User: What chemical problem does this site on VirK, from Caballeronia glathei, pose for a nanobody?

Expert: The surface is mostly strands and loops, with small side chains, exposed backbone and scattered charges. A binder must fit that shallow relief and replace the hydrogen bonds to water that it displaces.

User: Here are the sequences, each numbered sequentially rather than by an antibody scheme.

Target: MSCLCAAMPAQAAAQSISGYAQLESALTEGQDISVQVDLGRCTVADTGKPGPQLRGGTRIGTFLIPDNKYVAFTDVHPTLDAQNHPVTEYIRYQITPDGAVTVRTAFRSGSSDTATPRGVYNCAINQGIRLIPVNAR

Starting nanobody: QVQLVESGGGLVQPGGSLRLSCAASRSISGIFAMGWYRQAPGKERESVASHFRGGTKNYADSVKGRFTISRDNAKNTVYLQMNSLKPEDTAVYYCTTRRGYGPPTSWGQGTQVTVSS

Predicted starting complex, target first:
């Protein structure tokens, strides 16, 4: 006779943050947070249509919590625009206490002092955006 | 313009339950988020529960496990089931909509919930 105590192996599965207060506490306690993005589960802000089938990830590095009203952070990386010109992409995330997440993207060419907005997406915690605390290593 | 009318508030003893309803004047199936905020006397309004297009729900920590938000698109109605009520839940409760980022874009007139022995 064997006792199948299988519950122990599942305890370490990635535990996503379920809401704003949990995110704010994790950040102020110094936890490192992984961000998983699925724009297909978001909506395009100006049309309300589903976002593109695009998945990605980042980590929250530098963040701000202005006036305790929202969490903000940015991902910056080189990429190509639709015409294969090299650009820098800026992705700004804003997360508000109701669990809404706004994702704003913009491209900057190497010769420009300003970034051109590309897309704005309405997501939510656990709908297009997953926030996962990670162990320091 | 979306008009929102709340109902179901009232006086209830601690440990009791209430179900708030919010009837919308237009279809809610395309609205990005609907939710409930509350404001206790002398305090700022705070988010209580949100229901996002796509089915995801978010709750304030103080109400998790006790409150449940739901929506019925056929009736253009959003509900807040409030169980195990505490005196700290006493507030005016407002139904809201959000079209996207930024603050809620539509607000109901509010319904009073009072939890008192």
């Amino acid at each position: 006779m064997s006792c199948l105590c299988a519950a122990m192996p599942a305890q370490a599965a990635a535990q996503s943050i379920s809401g704003y207060a949990q995110l704010e506490s994790a950040l102020t306690e110094g936890q490192d947070i992984s961000v998983q993005v699925d724009l297909g589960r978001c909506t395009v802000a100006d049309t309300g249509k589903p976002g593109p089938q695009l998945r990605g990830g980042t980590r929250i590095g530098t963040f701000l919590i202005p006036d305790n009203k929202y969490v903000a952070f940015t991902d910056v990386h080189p990429t190509l625009d639709a015409q294969n010109h090299p650009v820098t992409e800026y992705i700004r995330y804003q997360i508000t206490p109701d669990g809404a997440v706004t994702v704003r993207t913009a491209f900057r060419s190497g010769s420009s002092d300003t970034a051109t907005p590309r897309g704005v997406y309405n997501c939510a915690i656990n709908q297009g955006i997953r926030l996962i605390p990670v162990n320091a290593r | 313009q979306v008009q929102l009318v709340e109902s179901g508030g009232g006086l209830v003893q601690p440990g009791g339950s209430l179900r708030l309803s919010c009837a919308a004047s237009r279809s809610i199936s395309g609205i990005f988020a609907m939710g409930w905020y509350r404001q206790a006397p002398g305090k700022e309004r705070e988010s209580v529960a949100s229901h996002f297009r796509g089915g995801t729900k978010n709750y304030a920590d103080s109400v998790k496990g006790r409150f449940t938000i739901s929506r019925d698109n056929a009736k253009n109605t959003v509900y807040l089931q409030m169980n195990s009520l505490k005196p700290e839940d006493t507030a005016v409760y407002y139904c809201t909509t959000r079209r996207g980022y930024g603050p809620p874009t539509s607000w109901g007139q509010g319904t009073q919930v009072t939890v008192s022995s």

What does the swap Y101H do? In CDR3, Tyr101 rests against the target's Thr102 and Val120.

Expert: Every structure and outcome here comes from computed models, with nothing measured. This mutant is predicted to be helpful and becomes the working design. His101 keeps the Thr102 contact and trades Val120 for a hydrogen bond to the target's Arg104. A smaller ring that can accept a hydrogen bond probably suits this polar spot.

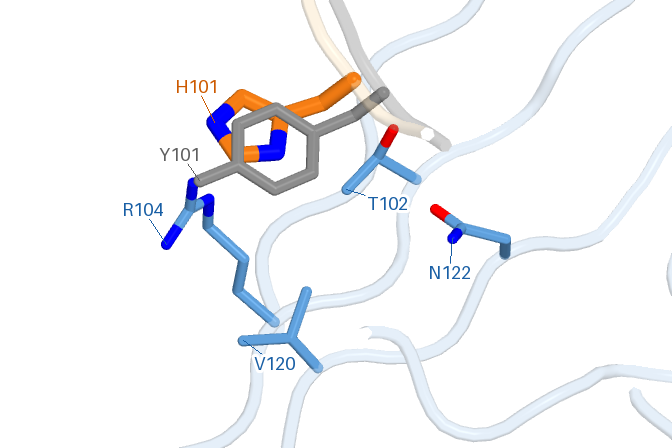
Y101H beside target Thr102, Arg104 and Val120, with the old side chain gray, the new one orange and target residues blue. In every panel, a dashed line is a polar contact in that particular model; the description keeps to bonds found in a majority of the models.

User: What about T56F, R98E, R99K and G100P? In CDR2, Thr56 touches target Asn126 and hydrogen-bonds to Gln127. In CDR3, Arg98 forms a salt bridge with target Asp98, while Arg99 and Gly100 graze Asn122.

Expert: The mutant scores far below the working design, with no reliable binding pose. Glutamate facing the target's Asp98 may be repelled, but four simultaneous swaps leave the cause open.

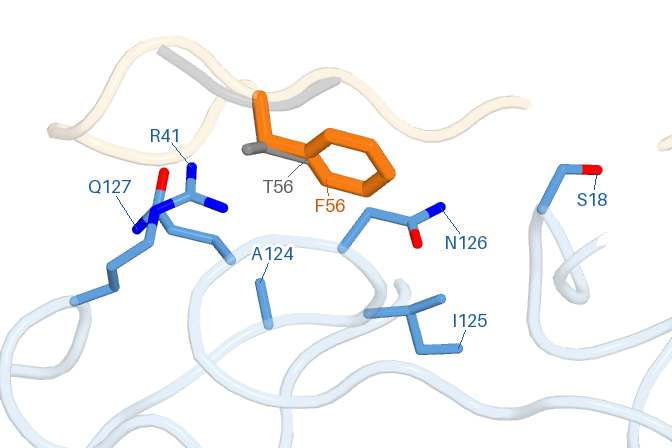
T56F, overlaid on the earlier pose, near target Asn126 and Gln127.

User: And F52L, R53N and H101W? In CDR2, Phe52 covers target Gly99, Ala100 and Ala124, and Arg53 bonds to the Gly48 backbone. His101 contacts target Thr102 and Arg104.

Expert: Predicted affinity is much lower, and the placement is uncertain. Leucine may cover the flat patch poorly, or tryptophan may be too bulky for position 101.

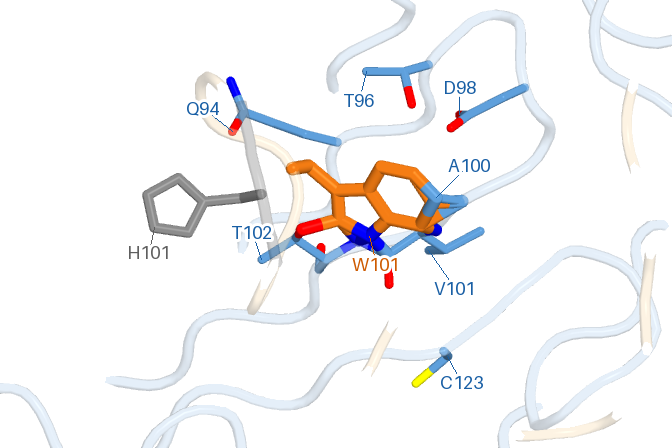
H101W near target Thr96, Ala100 and Thr102.

User: How do T56S, K57T and T105D fare? Thr56 meets target Asn126 and Gln127, while Lys57 and Thr105 have no lasting contact.

Expert: The calculation favors them, and all three carry forward. Ser56 keeps a backbone bond to target Gln127 and adds a bond to the Ile125 backbone. Thr57 brushes target Ser18, and Asp105 stays clear. The binder's Asn58 now bonds to the backbone of target Tyr20 and Pro97, and its Asp61 touches Ala21, though Arg98 leaves Ala100. CDR2 may be seated more closely, but no single swap can take the credit.

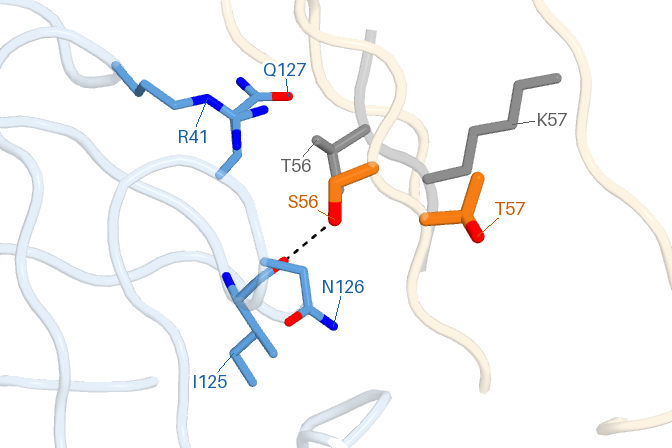
T56S and K57T near target Ile125, Asn126 and Gln127.

User: What about R98G alone? Arg98 pairs with the target's Asp98 and hydrogen-bonds to its Thr96.

Expert: It is predicted to be harmful and is dropped. Glycine makes neither contact, and the rest of CDR3 rearranges its bonds around target Thr102 and Asn122. The lost charge pair is the likely cost, perhaps along with a looser loop.

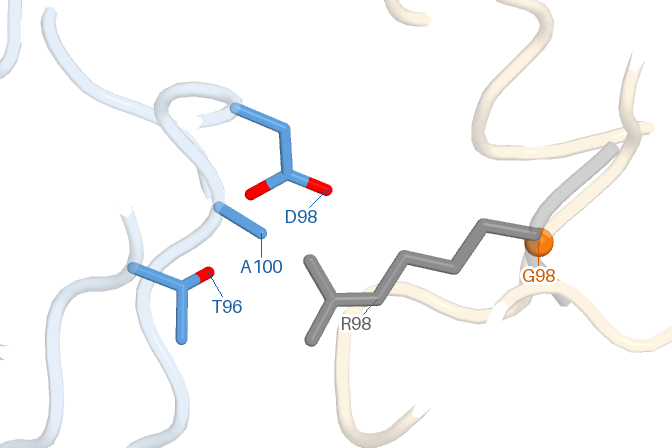
R98G near target Thr96, Asp98 and Ala100.

User: And S29A, S56A, R98K and P103N? Ser56 bonds to target Ile125 and Gln127, and Arg98 to Thr96 and Asp98. Ser29 and Pro103 have no regular partner.

Expert: This mutant scores above the working design and replaces it. Lys98 keeps the salt bridge without the Thr96 bond, and Ala56 keeps its backbone bond to Gln127 without the Ile125 bond. Ala29 and Asn103 remain off the interface, while the binder's Phe32 picks up target Ala100. The two lost bonds appear dispensable, but the contacts do little to explain the gain.

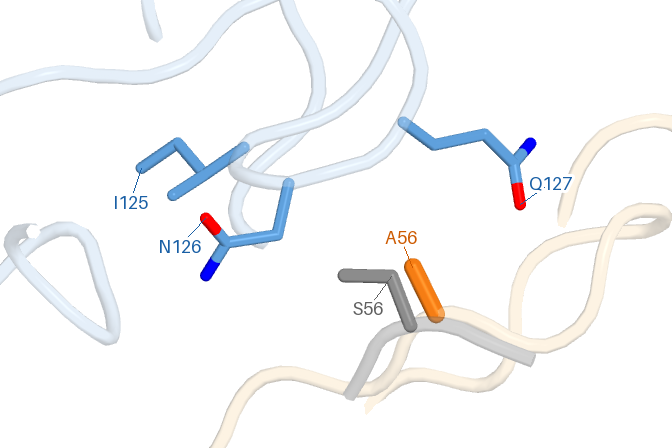
S56A near target Ile125, Asn126 and Gln127.

User: What if F32Y joins F52L, R53N and H101W? In CDR1, Phe32 lies on target Ala100, Asn122 and Cys123. Phe52 covers the adjoining patch, Arg53 reaches Gly48, and His101 bonds to Arg104 and Asn122.

Expert: The calculation strongly disfavors this set and finds no dependable pose. Three of the swaps already fare badly together, so this says little about tyrosine at 32.

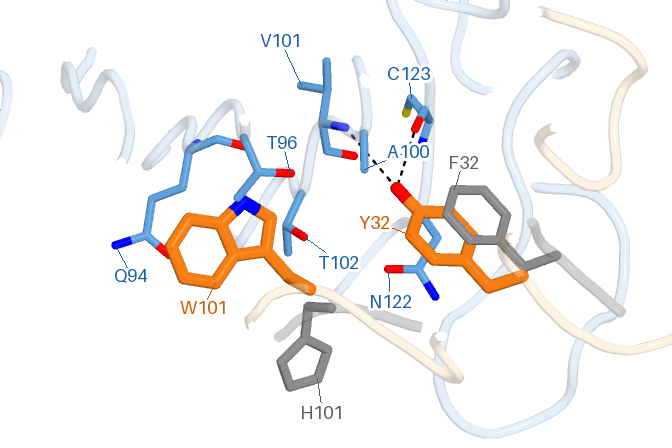
H101W and F32Y near target Ala100, Thr102 and Asn122.

User: How about S50K, T57I, N58D and G100D? In CDR2, Ser50 bonds to the target's Asp98 backbone and Asn58 to that of Tyr20 and Pro97. Thr57 skims target Ser18, and Gly100 skims Asn122.

Expert: They are computed to be very unfavorable, leaving no trustworthy pose. Lysine may not fit where serine does. Aspartate at 58 also lacks asparagine's hydrogen-bond donor and would bring negative charge near the target's Asp98.

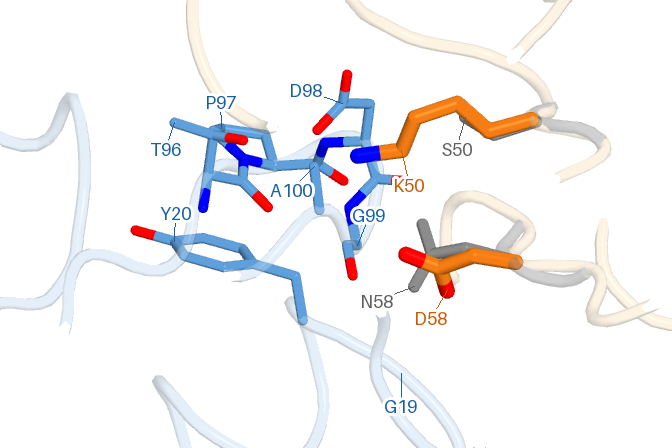
N58D and S50K, overlaid on the earlier pose, near target Tyr20, Pro97 and Asp98.

User: And F52M, R53S and G55S? Phe52 covers target Gly99, Ala100 and Ala124, Arg53 bonds to Gly48, and the Gly55 backbone bonds to Gln127.

Expert: Predicted affinity is far lower. Met52 touches the same residues and Ser55 keeps the backbone bond, while Ser53 loses Gly48 and only brushes Gln127. Such modest contact changes do not explain so large a drop.

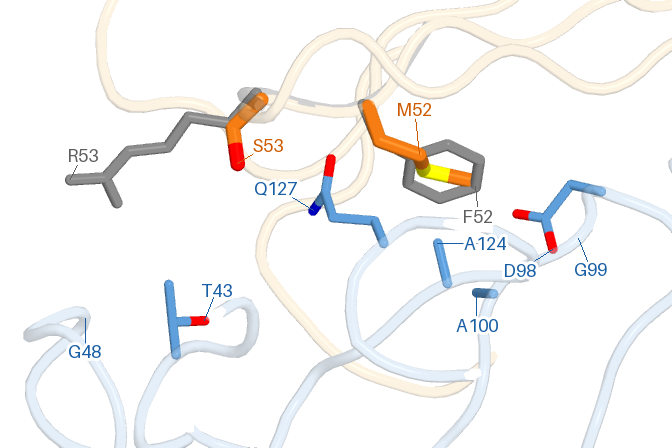
F52M and R53S near target Gly48, Gly99, Ala100 and Ala124.

User: What does R53G do by itself, given Arg53's bond to the target's Gly48 backbone?

Expert: It is predicted to be harmless, scoring about the same, and the working design keeps arginine. Gly53 just grazes target Gln127, and Ala56 gains contact with Asn126. The Gly48 bond seems expendable, which shifts suspicion in the previous mutant toward the lost ring at 52 or glycine at 55.

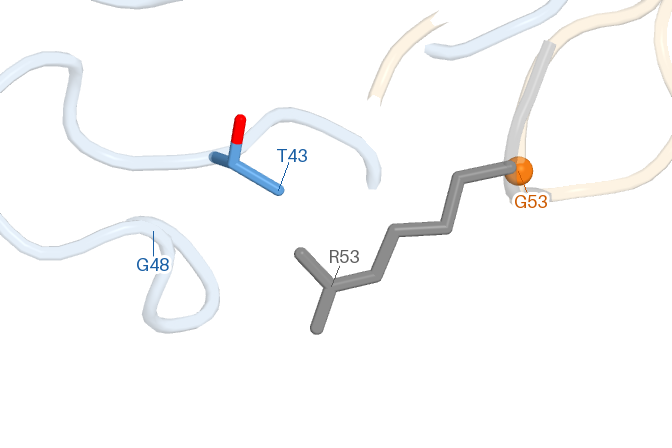
R53G near target Thr43 and Gly48.

User: What about S50R, G54D and N58Q? Ser50 and Asn58 hold the target's backbone around Pro97 and Asp98, and the Gly54 backbone bonds to Gln127.

Expert: The mutant scores far below the working design and has no convincing pose. All three swaps add bulk where the binder lies close to the target, so crowding is plausible.

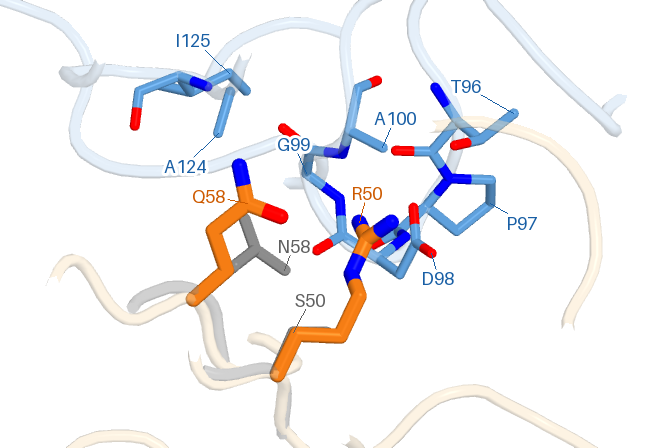
N58Q and S50R, overlaid on the earlier pose, near target Pro97, Asp98 and Gly99.

User: And S50R with G55T and K98Y? Ser50 and Lys98 both engage the target's Asp98, and Gly55 bonds to its Gln127.

Expert: These are predicted to be very harmful, with the pose unresolved. Tyrosine cannot form the salt bridge, and branched threonine may strain the CDR2 turn. Every mutant with a long cation at 50 fares badly despite the nearby acid, though always alongside other swaps.

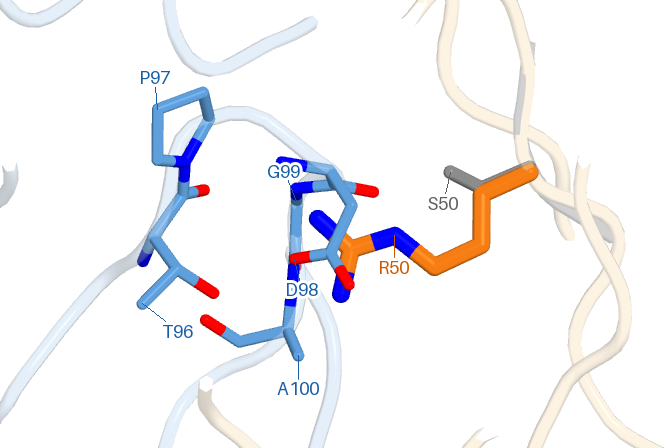
S50R, overlaid on the earlier pose, near target Pro97, Asp98 and Gly99.

User: How do G55Q, T57S, N58Y and H101Q fare? Gly55 bonds to target Gln127, Thr57 brushes Ser18, Asn58 bonds to Tyr20 and Pro97, and His101 to Arg104 and Asn122.

Expert: They are strongly disfavored by the calculation. Gln101 finds new bonds to target Gln94, Ala100 and Thr102, but leaves Arg104. Tyr58 loses Tyr20, Ser57 loses Ser18, and positions 50, 54 and 55 lose their bonds to target Asp98 and Gln127. The new CDR3 contacts apparently cannot offset a loosened CDR2.

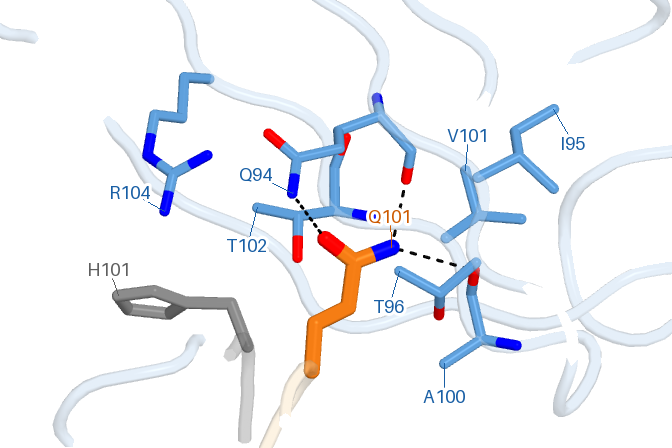
H101Q near target Gln94, Ala100 and Thr102.

User: What about F32R, G54E and G100R? Phe32 lies on target Ala100, Asn122 and Cys123, Gly54 bonds to Gln127, and Gly100 grazes Asn122.

Expert: Predicted affinity is lower. Arg32 bonds to target Val101, Thr102 and Asn122 but leaves Ala100 and Cys123. Glu54 touches Gln127 without the backbone bond, and Arg100 has no stable partner. Lys98 gains some packing, while His101 loses its Asn122 bond. The new polar contacts may not repay the lost ring and backbone bonds.

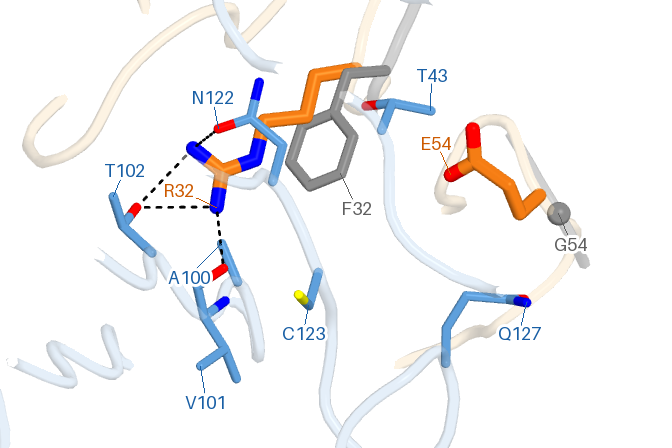
F32R and G54E near target Thr102, Asn122 and Gln127.

User: And F52L, G55F and R99I? Phe52 covers target Gly99, Ala100 and Ala124, Gly55 bonds to Gln127, and Arg99 skims Asn122.

Expert: The set is computed to be very unfavorable, and no pose is credible. A bulky residue at 55 may distort the turn, and leucine may again fit poorly at 52.

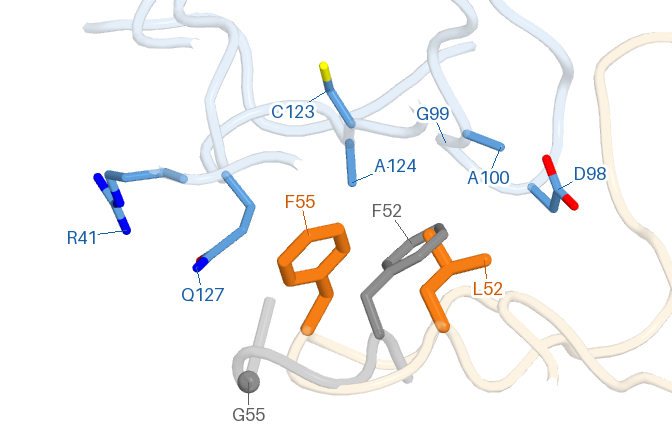
F52L and G55F near target Gly99, Ala124 and Gln127.

User: Which design comes out best, and what does this target want?

Expert: The working design carrying S29A, T56A, K57T, R98K, Y101H, P103N and T105D scores far above the start, with a confidently modelled interface.

Its sequence: QVQLVESGGGLVQPGGSLRLSCAASRSIAGIFAMGWYRQAPGKERESVASHFRGGATNYADSVKGRFTISRDNAKNTVYLQMNSLKPEDTAVYYCTTKRGHGNPDSWGQGTQVTVSS

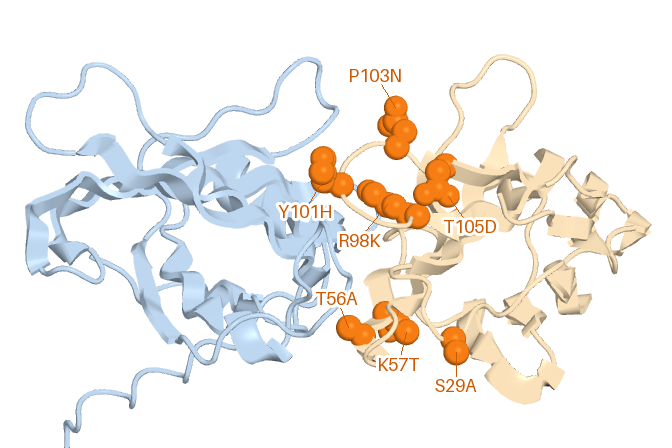
The final complex, with the target pale blue, the binder pale orange and side chains that differ from the start as orange spheres.

The predictions favor a positive side chain at binder position 98, facing the target's Asp98, and histidine over tyrosine at 101, beside its Arg104. Single swaps support both points, and suggest that Arg53 is optional.

The remaining preferences rest on combined swaps and are less certain. The calculation favors phenylalanines at 32 and 52 over the small residues around target Ala100, and compact hydrogen bonders, Ser50 and Asn58, against the backbone near target Pro97 and Asp98. It also favors glycines at 54 and 55 and a small residue at 56, whose backbones hold target Gln127. The changes to avoid are removing the positive charge at 98, giving up either phenylalanine ring, and adding bulk or charge at those close CDR2 positions.